# Substitutions in a three-helix minibinder against the nucleotide exchange factor GrpE

## The site and the starting design

The target was the nucleotide exchange factor GrpE from Chitinophagaceae, possibly a single domain of it. GrpE proteins help the chaperone DnaK release ADP. The chosen site is mostly helical and poses a mixed chemical problem: greasy residues (Ile7, Val11, Leu18, Phe27, Phe31, Leu34, Phe38) lie among charged ones (Lys17, Asp21, Arg33, Glu40, Glu41). A binder must cover the first group without leaving the second unanswered.

Target sequence: MQHTLAIINQVFEIKQKLEQDNLAGKFERNFNRLFSAFEEEGYTCNNPLGERYTDSRSDCTANIVGRESKNMMITQVIKPIIYQKENGALTLIQKGIVIVESK

Starting binder sequence: HEEEVEEEVEREVLRIIERAAMGNDDGAILLILIIINKNIEAAKEGGDEDAAAAIILALLMAIRGYIILRRRRRRRRRRRRRQ

Computed backbone of the complex, before any changes:
């Protein structure tokens, strides 16, 4: 079945909405266990929120808000970075979709 | 009246989640996730955060169970095909 990425994306979005409502601690364990189950199937989901964005990184598609500068930071994550592990190697199967702003 | 209708809708959503998880159907799980995602903001505005939390908890537990069972079925099918 090819729905695994879509399922991960929906779970990620729900988690973000709950974090915005100060409910993050209530479900933290449940989310951690669910993402661990995805990892056991070979899917690693990375949230790049708060990381520096540069043109040299190839794991995100960036949408720039405001002025461009040398100090661009990821301020919102619409879709996470997803890798698939096979034979000990990680393959990028979904670029993160992010919003970047000058800091 | 409205509280009784909301409780029945909540019970029906939980039943649907459980059936989808047991049915080994990624598409049904995805549809349920999309529906809950779209309705999570409306549930907060209705002021019934406890009901919304119960549905979310059940969803997370059911999806995790589904993923674990799916992995077990794939490993068992691989062993039987070798024979």
């Amino acid at each position: 079945m090819q729905h695994t990425l879509a399922i991960i994306n929906q779970v990620f979005e729900i988690k973000q909405k709950l974090e915005q409502d100060n409910l993050a601690g209530k479900f933290e364990r449940n989310f951690n266990r669910l993402f661990s189950a995805f990892e056991e199937e070979g899917y690693t989901c990375n949230n790049p929120l708060g990381e520096r964005y540069t043109d040299s990184r190839s794991d995100c598609t960036a949408n720039i808000v405001g002025r461009e500068s040398k100090n661009m930071m990821i301020t919102q994550v619409i879709k996470p970075i997803i890798y698939q592990k096979e034979n000990g190697a990680l393959t990028l199967i979904q670029k993160g979709i992010v919003i970047v702003e000058s800091k | 009246h409205e509280e009784e209708v909301e409780e029945e809708v909540e019970r029906e959503v939980l039943r649907i989640i459980e059936r989808a998880a047991m049915g080994n159907d990624d598409g049904a799980i995805l549809l349920i996730l999309i529906i809950i995602n779209k309705n999570i903001e409306a549930a907060k505005e209705g002021g019934d955060e406890d009901a919304a939390a119960a549905i979310i908890l059940a969803l997370l537990m059911a999806i995790r169970g589904y993923i674990i069972l799916r992995r077990r079925r794939r490993r068992r099918r691989r062993r039987r095909r070798r024979q």

The starting design is an 83-residue minibinder that meets the target through its helices 2 and 3. Every structure and every binding outcome here was computed by a structure prediction model, with none measured in the laboratory. A mutant became the new template only if it was predicted to bind better than the current one.

## Asn37Asp and Arg70Leu

Asn37, in binder helix 2, hydrogen-bonded to target Gln10 and Lys17 and packed on target Glu13 and Ile14. Arg70, in helix 3, formed a salt bridge with target Glu41. Logged Asn37Asp and Arg70Leu. Predicted affinity for the target: much worse. The template was kept. The model gave no reliable pose, so the new contacts are unknown. Asp37 probably suffered from placing negative charge near target Glu13, while Leu70 could not pair with Glu41.

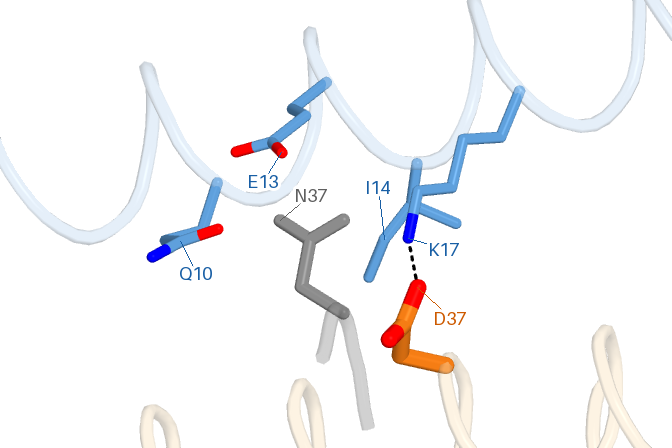
Close-up of Asn37Asp, with the old side chain gray, the new one orange and target residues Gln10, Glu13, Ile14 and Lys17 blue. These views use one predicted model apiece and draw its polar contacts as dashes; the text goes by what most predictions agree on, which may be fewer bonds.

## Asp48Pro, Ile56Ala and Leu60Phe

Asp48, in a binder loop, had no steady target contact. In helix 3, Ile56 packed on target Leu18 and Phe27, and Leu60 on Phe27, Asn30 and Phe31. In this triple mutant, binding to the target was predicted to be weaker than in the template, which stayed in place. Ala56 kept only a faint touch on Phe27. Phe60 exchanged Phe27 for Leu34. The smaller alanine probably left Phe27 poorly covered, though the substitutions were not separated.

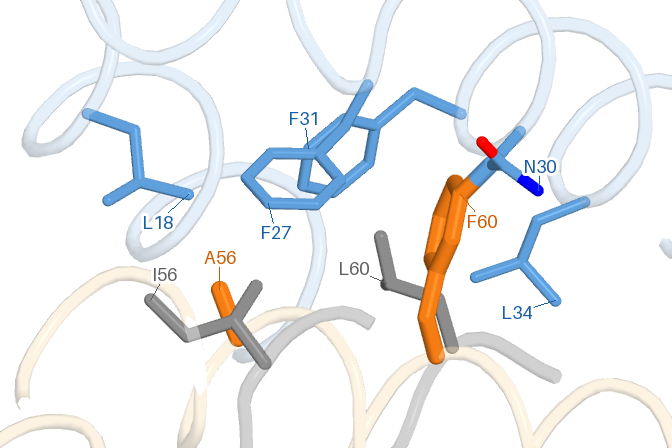
Close-up of Leu60Phe and Ile56Ala, with target residues Leu18, Phe27, Asn30, Phe31 and Leu34.

## Leu33Met, Arg64Gln and Ile67Val

Leu33, in helix 2, packed on target Ile7, Gln10 and Val11. In helix 3, Arg64 packed on target Arg33 and Leu34 despite the like charge of Arg33, and Ile67 packed on Ala37, Phe38 and Glu41. Following the three substitutions, the modelled complex showed severely impaired binding, and the template was unchanged. No trustworthy pose emerged to show the new contacts. Valine's smaller side chain may have covered less of Phe38, but the loss cannot be assigned to one position.

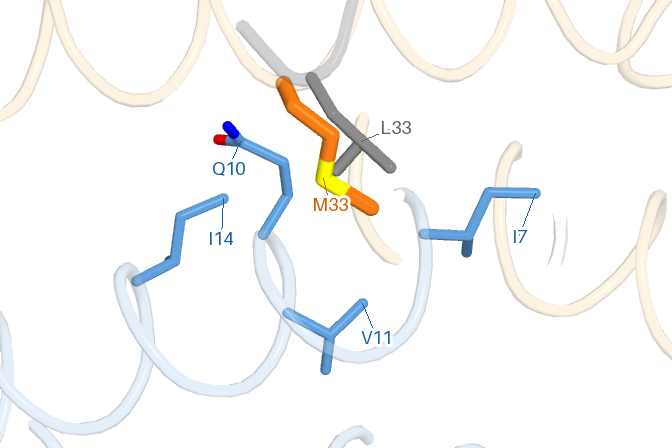
Close-up of Leu33Met, with target residues Ile7, Gln10, Val11 and Ile14.

## Leu30Arg and Leu57Val

Leu30, in helix 2, packed on target Ala6 and Ile7. Leu57, in helix 3, packed on target Phe27. Logged Leu30Arg and Leu57Val. Predicted affinity for the target: worse. The template carried on. Arg30 found no steady contact, and neighboring Leu33 lost its packing on Ile7 and Val11. Val57 still covered Phe27 and added Asn30. The likelier culprit is therefore the charge introduced beside greasy Ile7.

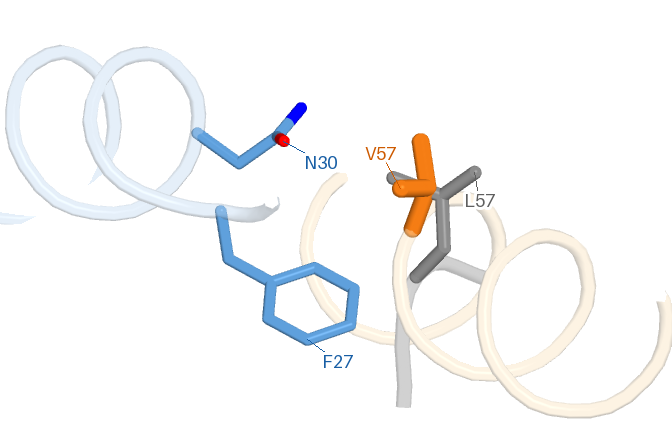
Close-up of Leu57Val, with target residues Phe27 and Asn30.

## Leu30Gln and Arg70Thr

The same Leu30, on target Ala6 and Ile7, was changed together with Arg70, the partner of target Glu41. In the Leu30Gln and Arg70Thr mutant, binding to the target was predicted to be much weaker than in the template, which was retained. The predicted pose was too uncertain to read contacts from. Both changes removed something fitting: a greasy side chain next to Ile7 and a positive charge next to Glu41.

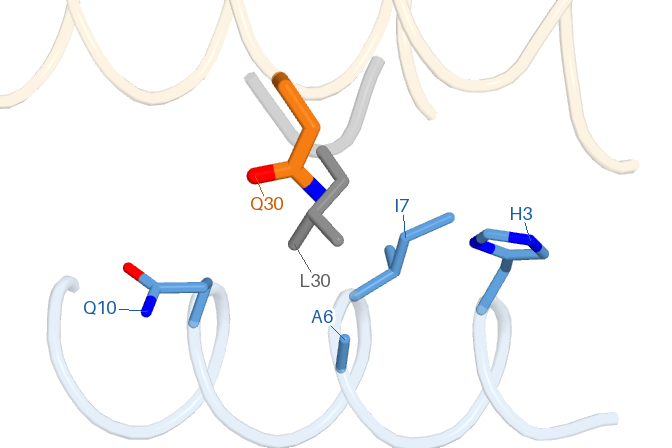
Close-up of Leu30Gln, with target residues His3, Ala6, Ile7 and Gln10.

## Ile34Thr, Arg64Gly and Arg71Tyr

Ile34, in helix 2, packed on target Gln10, and Arg64 on target Arg33 and Leu34. Arg71, in helix 3, packed on Glu40 and Glu41, and its side chain hydrogen-bonded to the backbone of Glu40. Following these substitutions, the modelled complex showed severely impaired binding, so the template remained. New contacts could not be established. Glycine offers no side chain to cover Leu34, and tyrosine no positive charge for the two glutamates; either could have contributed.

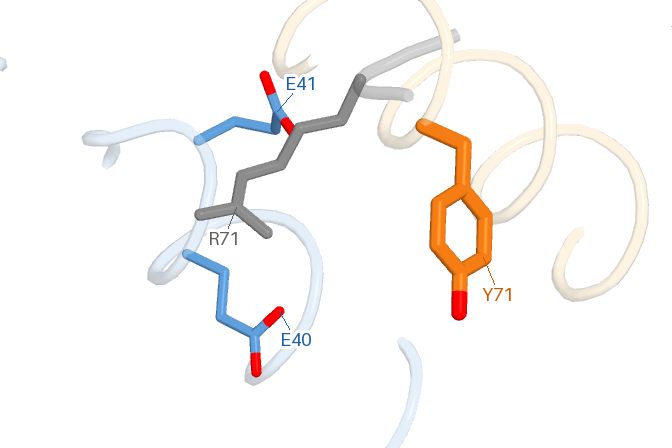
Close-up of Arg71Tyr, with target residues Glu40 and Glu41.

## Leu30Ala and Asn37Asp

Leu30 covered target Ala6 and Ile7, while Asn37 held its hydrogen bonds to Gln10 and Lys17. Logged Leu30Ala and Asn37Asp. Predicted affinity for the target: much worse. The template did not change. Again the model was unsure how the partners met. Alanine is greasy but small, so it probably covered less of Ile7, and Asp37 again brought negative charge near Glu13.

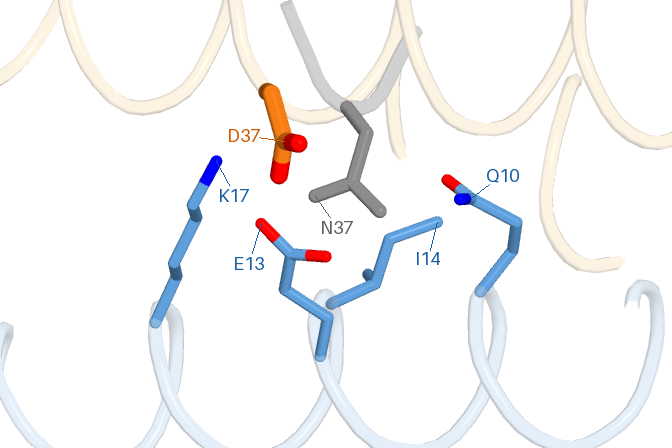
Close-up of Asn37Asp laid onto the earlier design's pose, with target residues Gln10, Glu13, Ile14 and Lys17.

## Asp26Val and Lys44Asn

These residues sit toward opposite ends of helix 2. Asp26 packed on target His3 and Ile7; Lys44 packed on target Asp21 and formed a salt bridge with it. In the Asp26Val and Lys44Asn mutant, binding to the target was predicted to be much weaker than in the template, which was kept. No dependable contacts were returned. Neutral asparagine cannot form the salt bridge with Asp21, a plausible part of the loss.

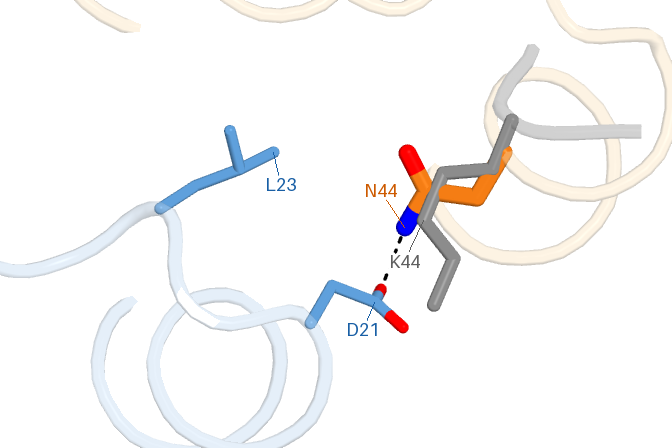
Close-up of Lys44Asn, with target residues Asp21 and Leu23.

## Asn37Tyr, Ile40Lys and Arg70Ser

Asn37 bonded to target Gln10 and Lys17, Ile40 packed one stretch along helix 2 on Lys17 and Leu18, and Arg70 paired with Glu41. Following the triple change, the modelled complex showed severely impaired binding. The template stood. The new arrangement was not predicted with confidence. Lys40 would put like charge near target Lys17, a probable cost, though the other two changes may matter as much.

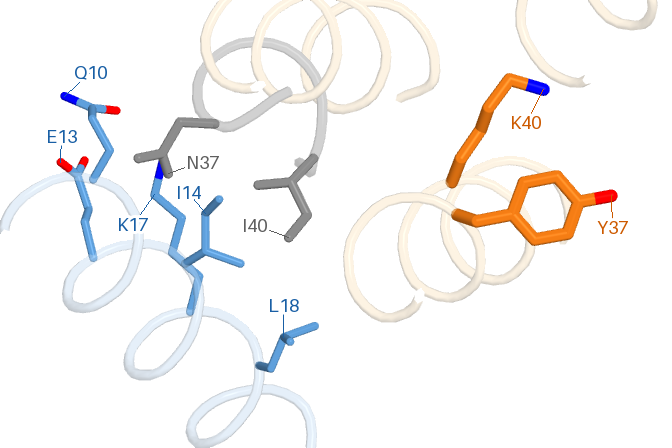
Close-up of Asn37Tyr and Ile40Lys laid onto the earlier design's pose, with target residues Gln10, Glu13, Ile14, Lys17 and Leu18.

## Ile34Thr and Arg64Val

Ile34 lay on target Gln10, and Arg64 on target Arg33 and Leu34. Logged Ile34Thr and Arg64Val. Predicted affinity for the target: much worse. The template was not replaced. Its new contacts remained unresolved. Valine removed the like charge near Arg33 without rescuing the design, perhaps because it is too short to pack as arginine did. Thr34 may equally be responsible.

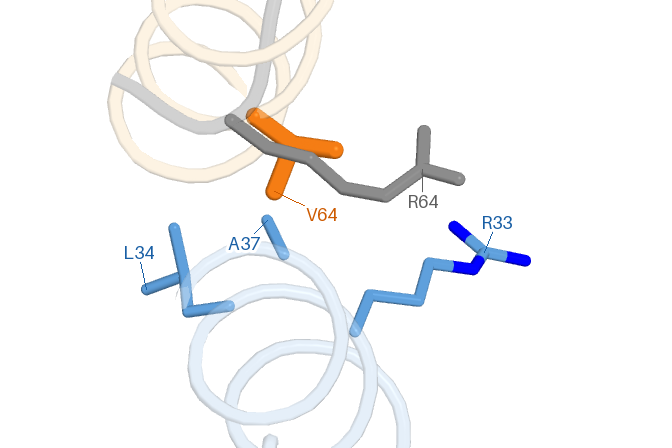
Close-up of Arg64Val, with target residues Arg33, Leu34 and Ala37.

## Ile34Thr and Leu60Arg

Ile34 was changed again, now with Leu60, which packed on target Phe27, Asn30 and Phe31. In the Ile34Thr and Leu60Arg mutant, binding to the target was predicted to be much weaker than in the template, which continued unchanged. The model reached no clear view of the interface. A charged arginine probably suits the two phenylalanines poorly, but the contribution of Thr34 was not isolated.

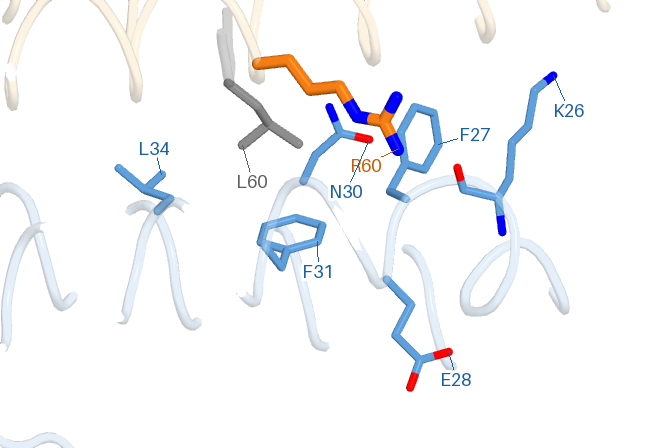
Close-up of Leu60Arg laid onto the earlier design's pose, with target residues Lys26, Phe27, Glu28, Asn30, Phe31 and Leu34.

## Leu57Gln, Arg64Glu and Ile67Ser

Leu57 packed on target Phe27, Arg64 on Arg33 and Leu34, and Ile67 on Ala37, Phe38 and Glu41. Following the three substitutions, the modelled complex showed impaired binding, and the template was retained. Gln57 still packed on Phe27, and Glu64 gained a salt bridge with Arg33. Ser67, however, only grazed Ala37, and Arg70 lost its salt bridge with Glu41. The small, polar serine probably uncovered Phe38, which the new salt bridge did not offset.

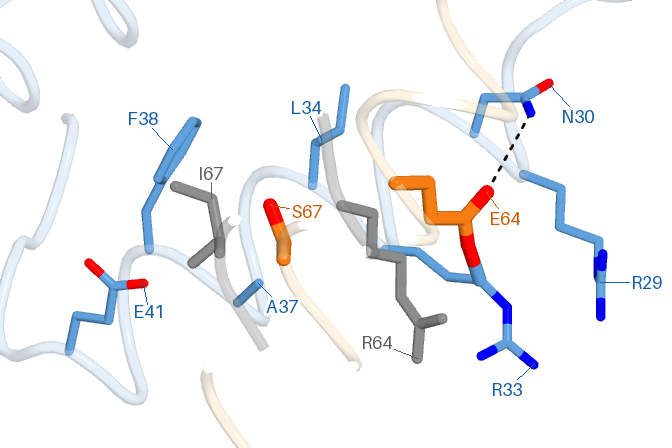
Close-up of Arg64Glu and Ile67Ser, with target residues Arg29, Asn30, Arg33, Leu34, Ala37, Phe38 and Glu41.

## Leu33Arg, Asp50Asn and Ile67Phe

Leu33 covered target Ile7, Gln10 and Val11. Asp50, at the start of helix 3, made only slight contact with Lys26, and Ile67 packed on Ala37, Phe38 and Glu41. Logged Leu33Arg, Asp50Asn and Ile67Phe. Predicted affinity for the target: much worse. The template held. Contacts were too uncertain to report. Charge at position 33, facing Ile7 and Val11, is a likely cause; the effect of Phe67 cannot be judged from this mutant.

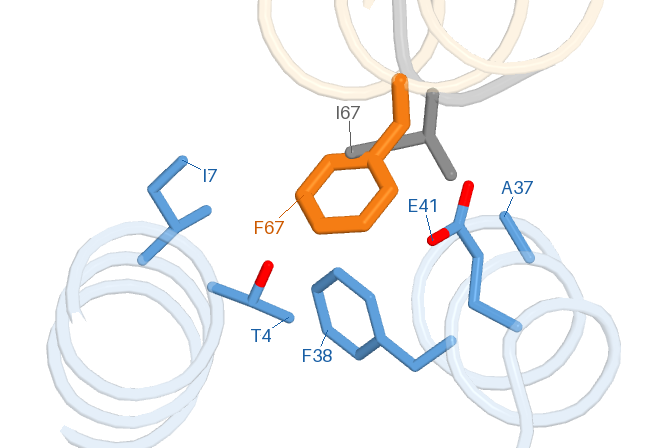
Close-up of Ile67Phe, with target residues Thr4, Ile7, Ala37, Phe38 and Glu41.

## Leu33Tyr, Asp50Asn and Arg64Glu

Leu33, Asp50 and Arg64 began with the contacts already described. In this triple mutant, binding to the target was predicted to be weaker than in the template, which stayed. Tyr33 hydrogen-bonded to target Glu13 and packed on Gln10, Glu13 and Ile14, but no longer on Ile7 or Val11. Leu30 lost Ala6 and Ile7 as well. Glu64 again paired with Arg33. The new polar contacts probably failed to repay the lost greasy ones.

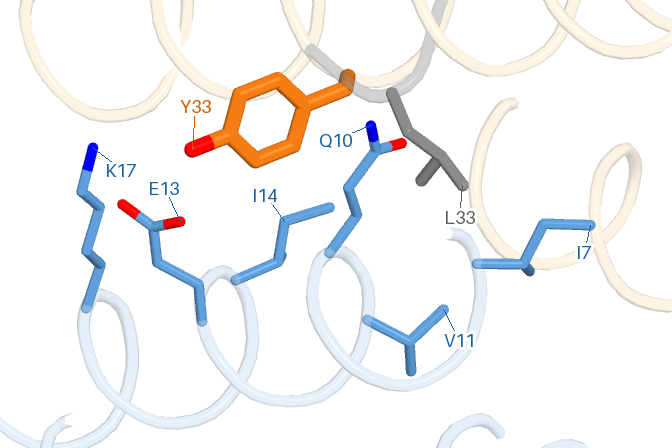
Close-up of Leu33Tyr, with target residues Ile7, Gln10, Val11, Glu13, Ile14 and Lys17.

## Asn37Glu and Ile40Asn

Asn37 held target Gln10 and Lys17, next to Ile40 on Lys17 and Leu18. Following Asn37Glu and Ile40Asn, the modelled complex showed severely impaired binding, leaving the template in force. No pose was secure enough to interpret. Glu37 probably shared the drawback of aspartate, negative charge near target Glu13, while polar Asn40 suited Leu18 less well than isoleucine.

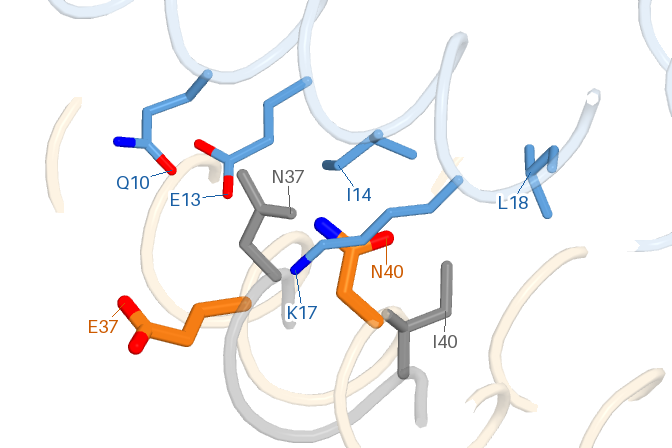
Close-up of Asn37Glu and Ile40Asn laid onto the earlier design's pose, with target residues Gln10, Glu13, Ile14, Lys17 and Leu18.

## Ile32Val, Leu57Thr and Ile67Phe

Ile32, in helix 2, had no steady target contact; Leu57 packed on target Phe27, and Ile67 on Ala37, Phe38 and Glu41. Logged Ile32Val, Leu57Thr and Ile67Phe. Predicted affinity for the target: improved. This mutant became the new template. Phe67 packed on Thr4, Ile7, Phe38 and Glu41, whereas Thr57 only brushed Phe27 and Asn30. The larger aromatic ring probably helped by covering more greasy surface, although the three changes were never tested apart.

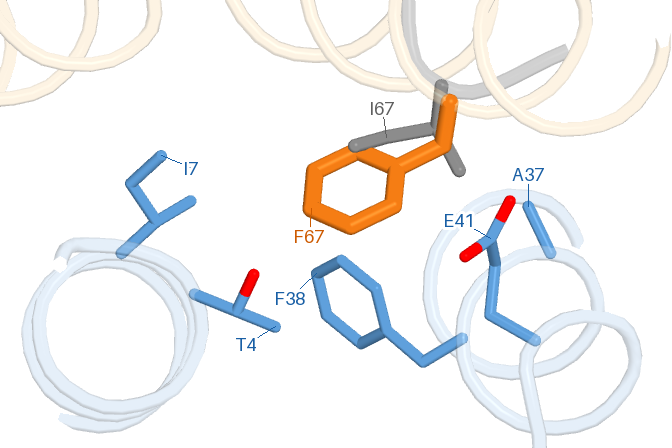
Close-up of Ile67Phe, with target residues Thr4, Ile7, Ala37, Phe38 and Glu41.

## Ile29Ala, Glu49Arg and Arg74Gln

In the new template, Ile29 (helix 2) packed on target Ile7, Glu49 (helix 3) had no steady contact, and Arg74 (helix 3) formed a salt bridge with Glu41. In this triple mutant, binding to the target was predicted to be much weaker than in the template, which was kept. Ala29 and Gln74 barely reached their old partners, and Arg49 made slight contact with Leu23. Lost greasy cover and a lost charge pair probably both counted.

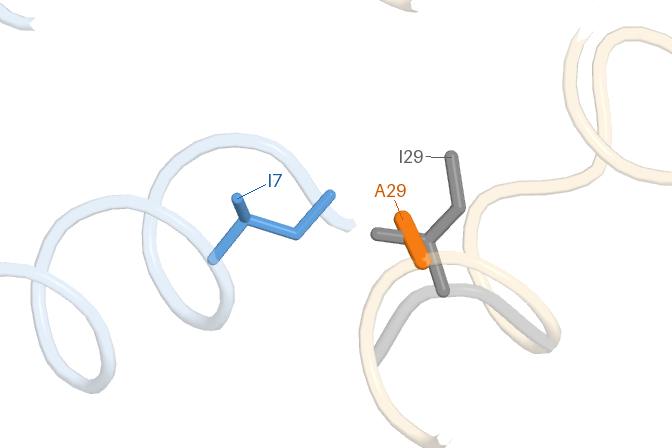
Close-up of Ile29Ala, with target residue Ile7.

## Glu12Leu, Ile56Ala and Arg64Leu

Glu12, in helix 1, had no steady target contact. Ile56 packed on target Leu18 and Phe27, and Arg64 on Arg33. Following the three substitutions, the modelled complex showed severely impaired binding; the template persisted. The resulting contacts could not be determined. Alanine at 56 probably again gave Phe27 too little cover, but neither Leu12 nor Leu64 can be excluded.

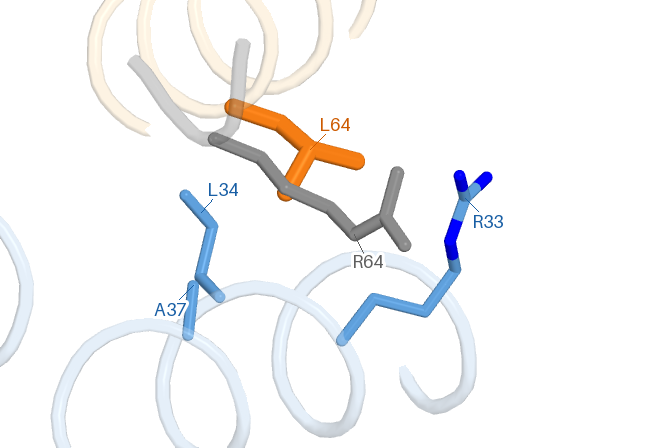
Close-up of Arg64Leu, with target residues Arg33, Leu34 and Ala37.

## Ala52Leu and Arg71His

Ala52, in helix 3, had no steady target contact. Arg71 packed on target Glu40, formed a salt bridge with it and hydrogen-bonded to its backbone; the binder's own backbone at 71 bonded to Glu41. Logged Ala52Leu and Arg71His. Predicted affinity for the target: improved. This mutant became the template. His71 lost the salt bridge but packed on both glutamates and kept the backbone bond to Glu41. Leu52 still touched nothing steadily. Elsewhere, the Lys44 side chain gained a hydrogen bond to the backbone of Lys17. These contacts do not clearly explain the gain.

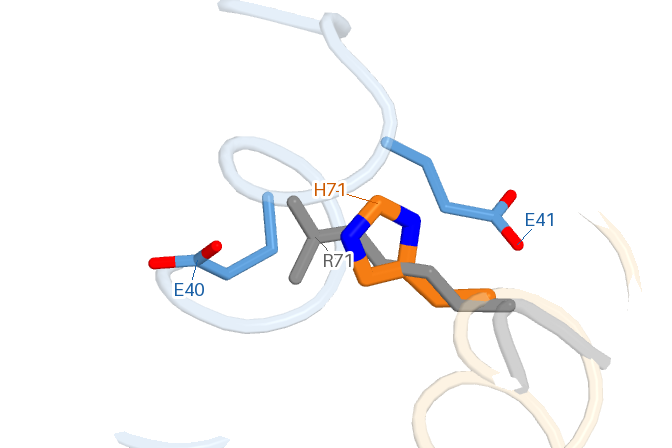
Close-up of Arg71His, with target residues Glu40 and Glu41.

## The final design

The best design overall was this last template, carrying Ile32Val, Ala52Leu, Leu57Thr, Ile67Phe and Arg71His. It was predicted to bind far better than the starting design, with a confidently modelled interface.

Final binder sequence: HEEEVEEEVEREVLRIIERAAMGNDDGAILLVLIIINKNIEAAKEGGDEDALAAIITALLMAIRGYFILRHRRRRRRRRRRRQ

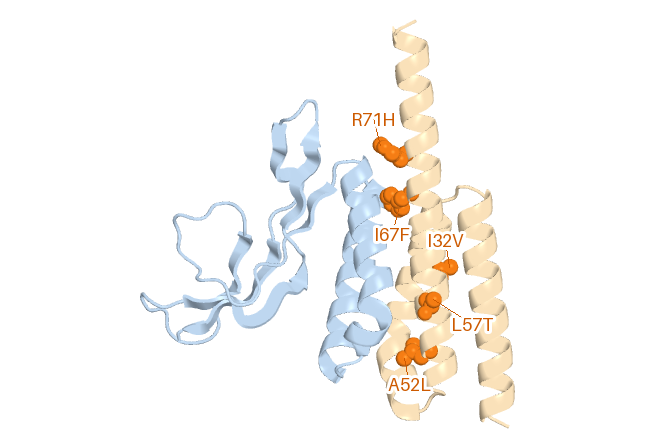
The whole final complex, with the target pale blue, the binder pale orange and the side chains that differ from the start shown as orange spheres.

## What this target wants from a binder

The predictions favor a greasy core along binder helix 2. Leu30 and Leu33 cover target Ile7 and its neighbors, with Ile29 beside them and Ile40 over Leu18. Arginine, glutamine and alanine at 30, and methionine, arginine and tyrosine at 33, all appeared in weaker mutants. Ile34 is best kept too, though threonine there was never tested alone.

On helix 3, Ile56 and Leu60 cover the surface around Phe27 and Phe31, and alanine at 56 or arginine at 60 looks unwise. Position 67 favors a large greasy side chain: phenylalanine reached Thr4, Ile7 and Phe38 in the improved design, while serine lost most contact. Position 57 seems more tolerant, since threonine was carried forward despite touching little.

Polar positions need matching chemistry. Asn37 should stay a neutral amide, as aspartate, glutamate and tyrosine all accompanied large predicted losses. Lys44 suits Asp21, and Arg70 and Arg74 suit Glu41. Arg64 is also worth keeping: every replacement tried, including glutamate with its new salt bridge to Arg33, came in a weaker mutant. Position 71 accepted histidine, so a full positive charge does not appear essential there.

The things to avoid are charge against the greasy stripe, small side chains where broad cover is needed, and loss of the positive charges facing Asp21 and Glu41. Because every mutant combined several substitutions, these position-by-position lessons remain inferences.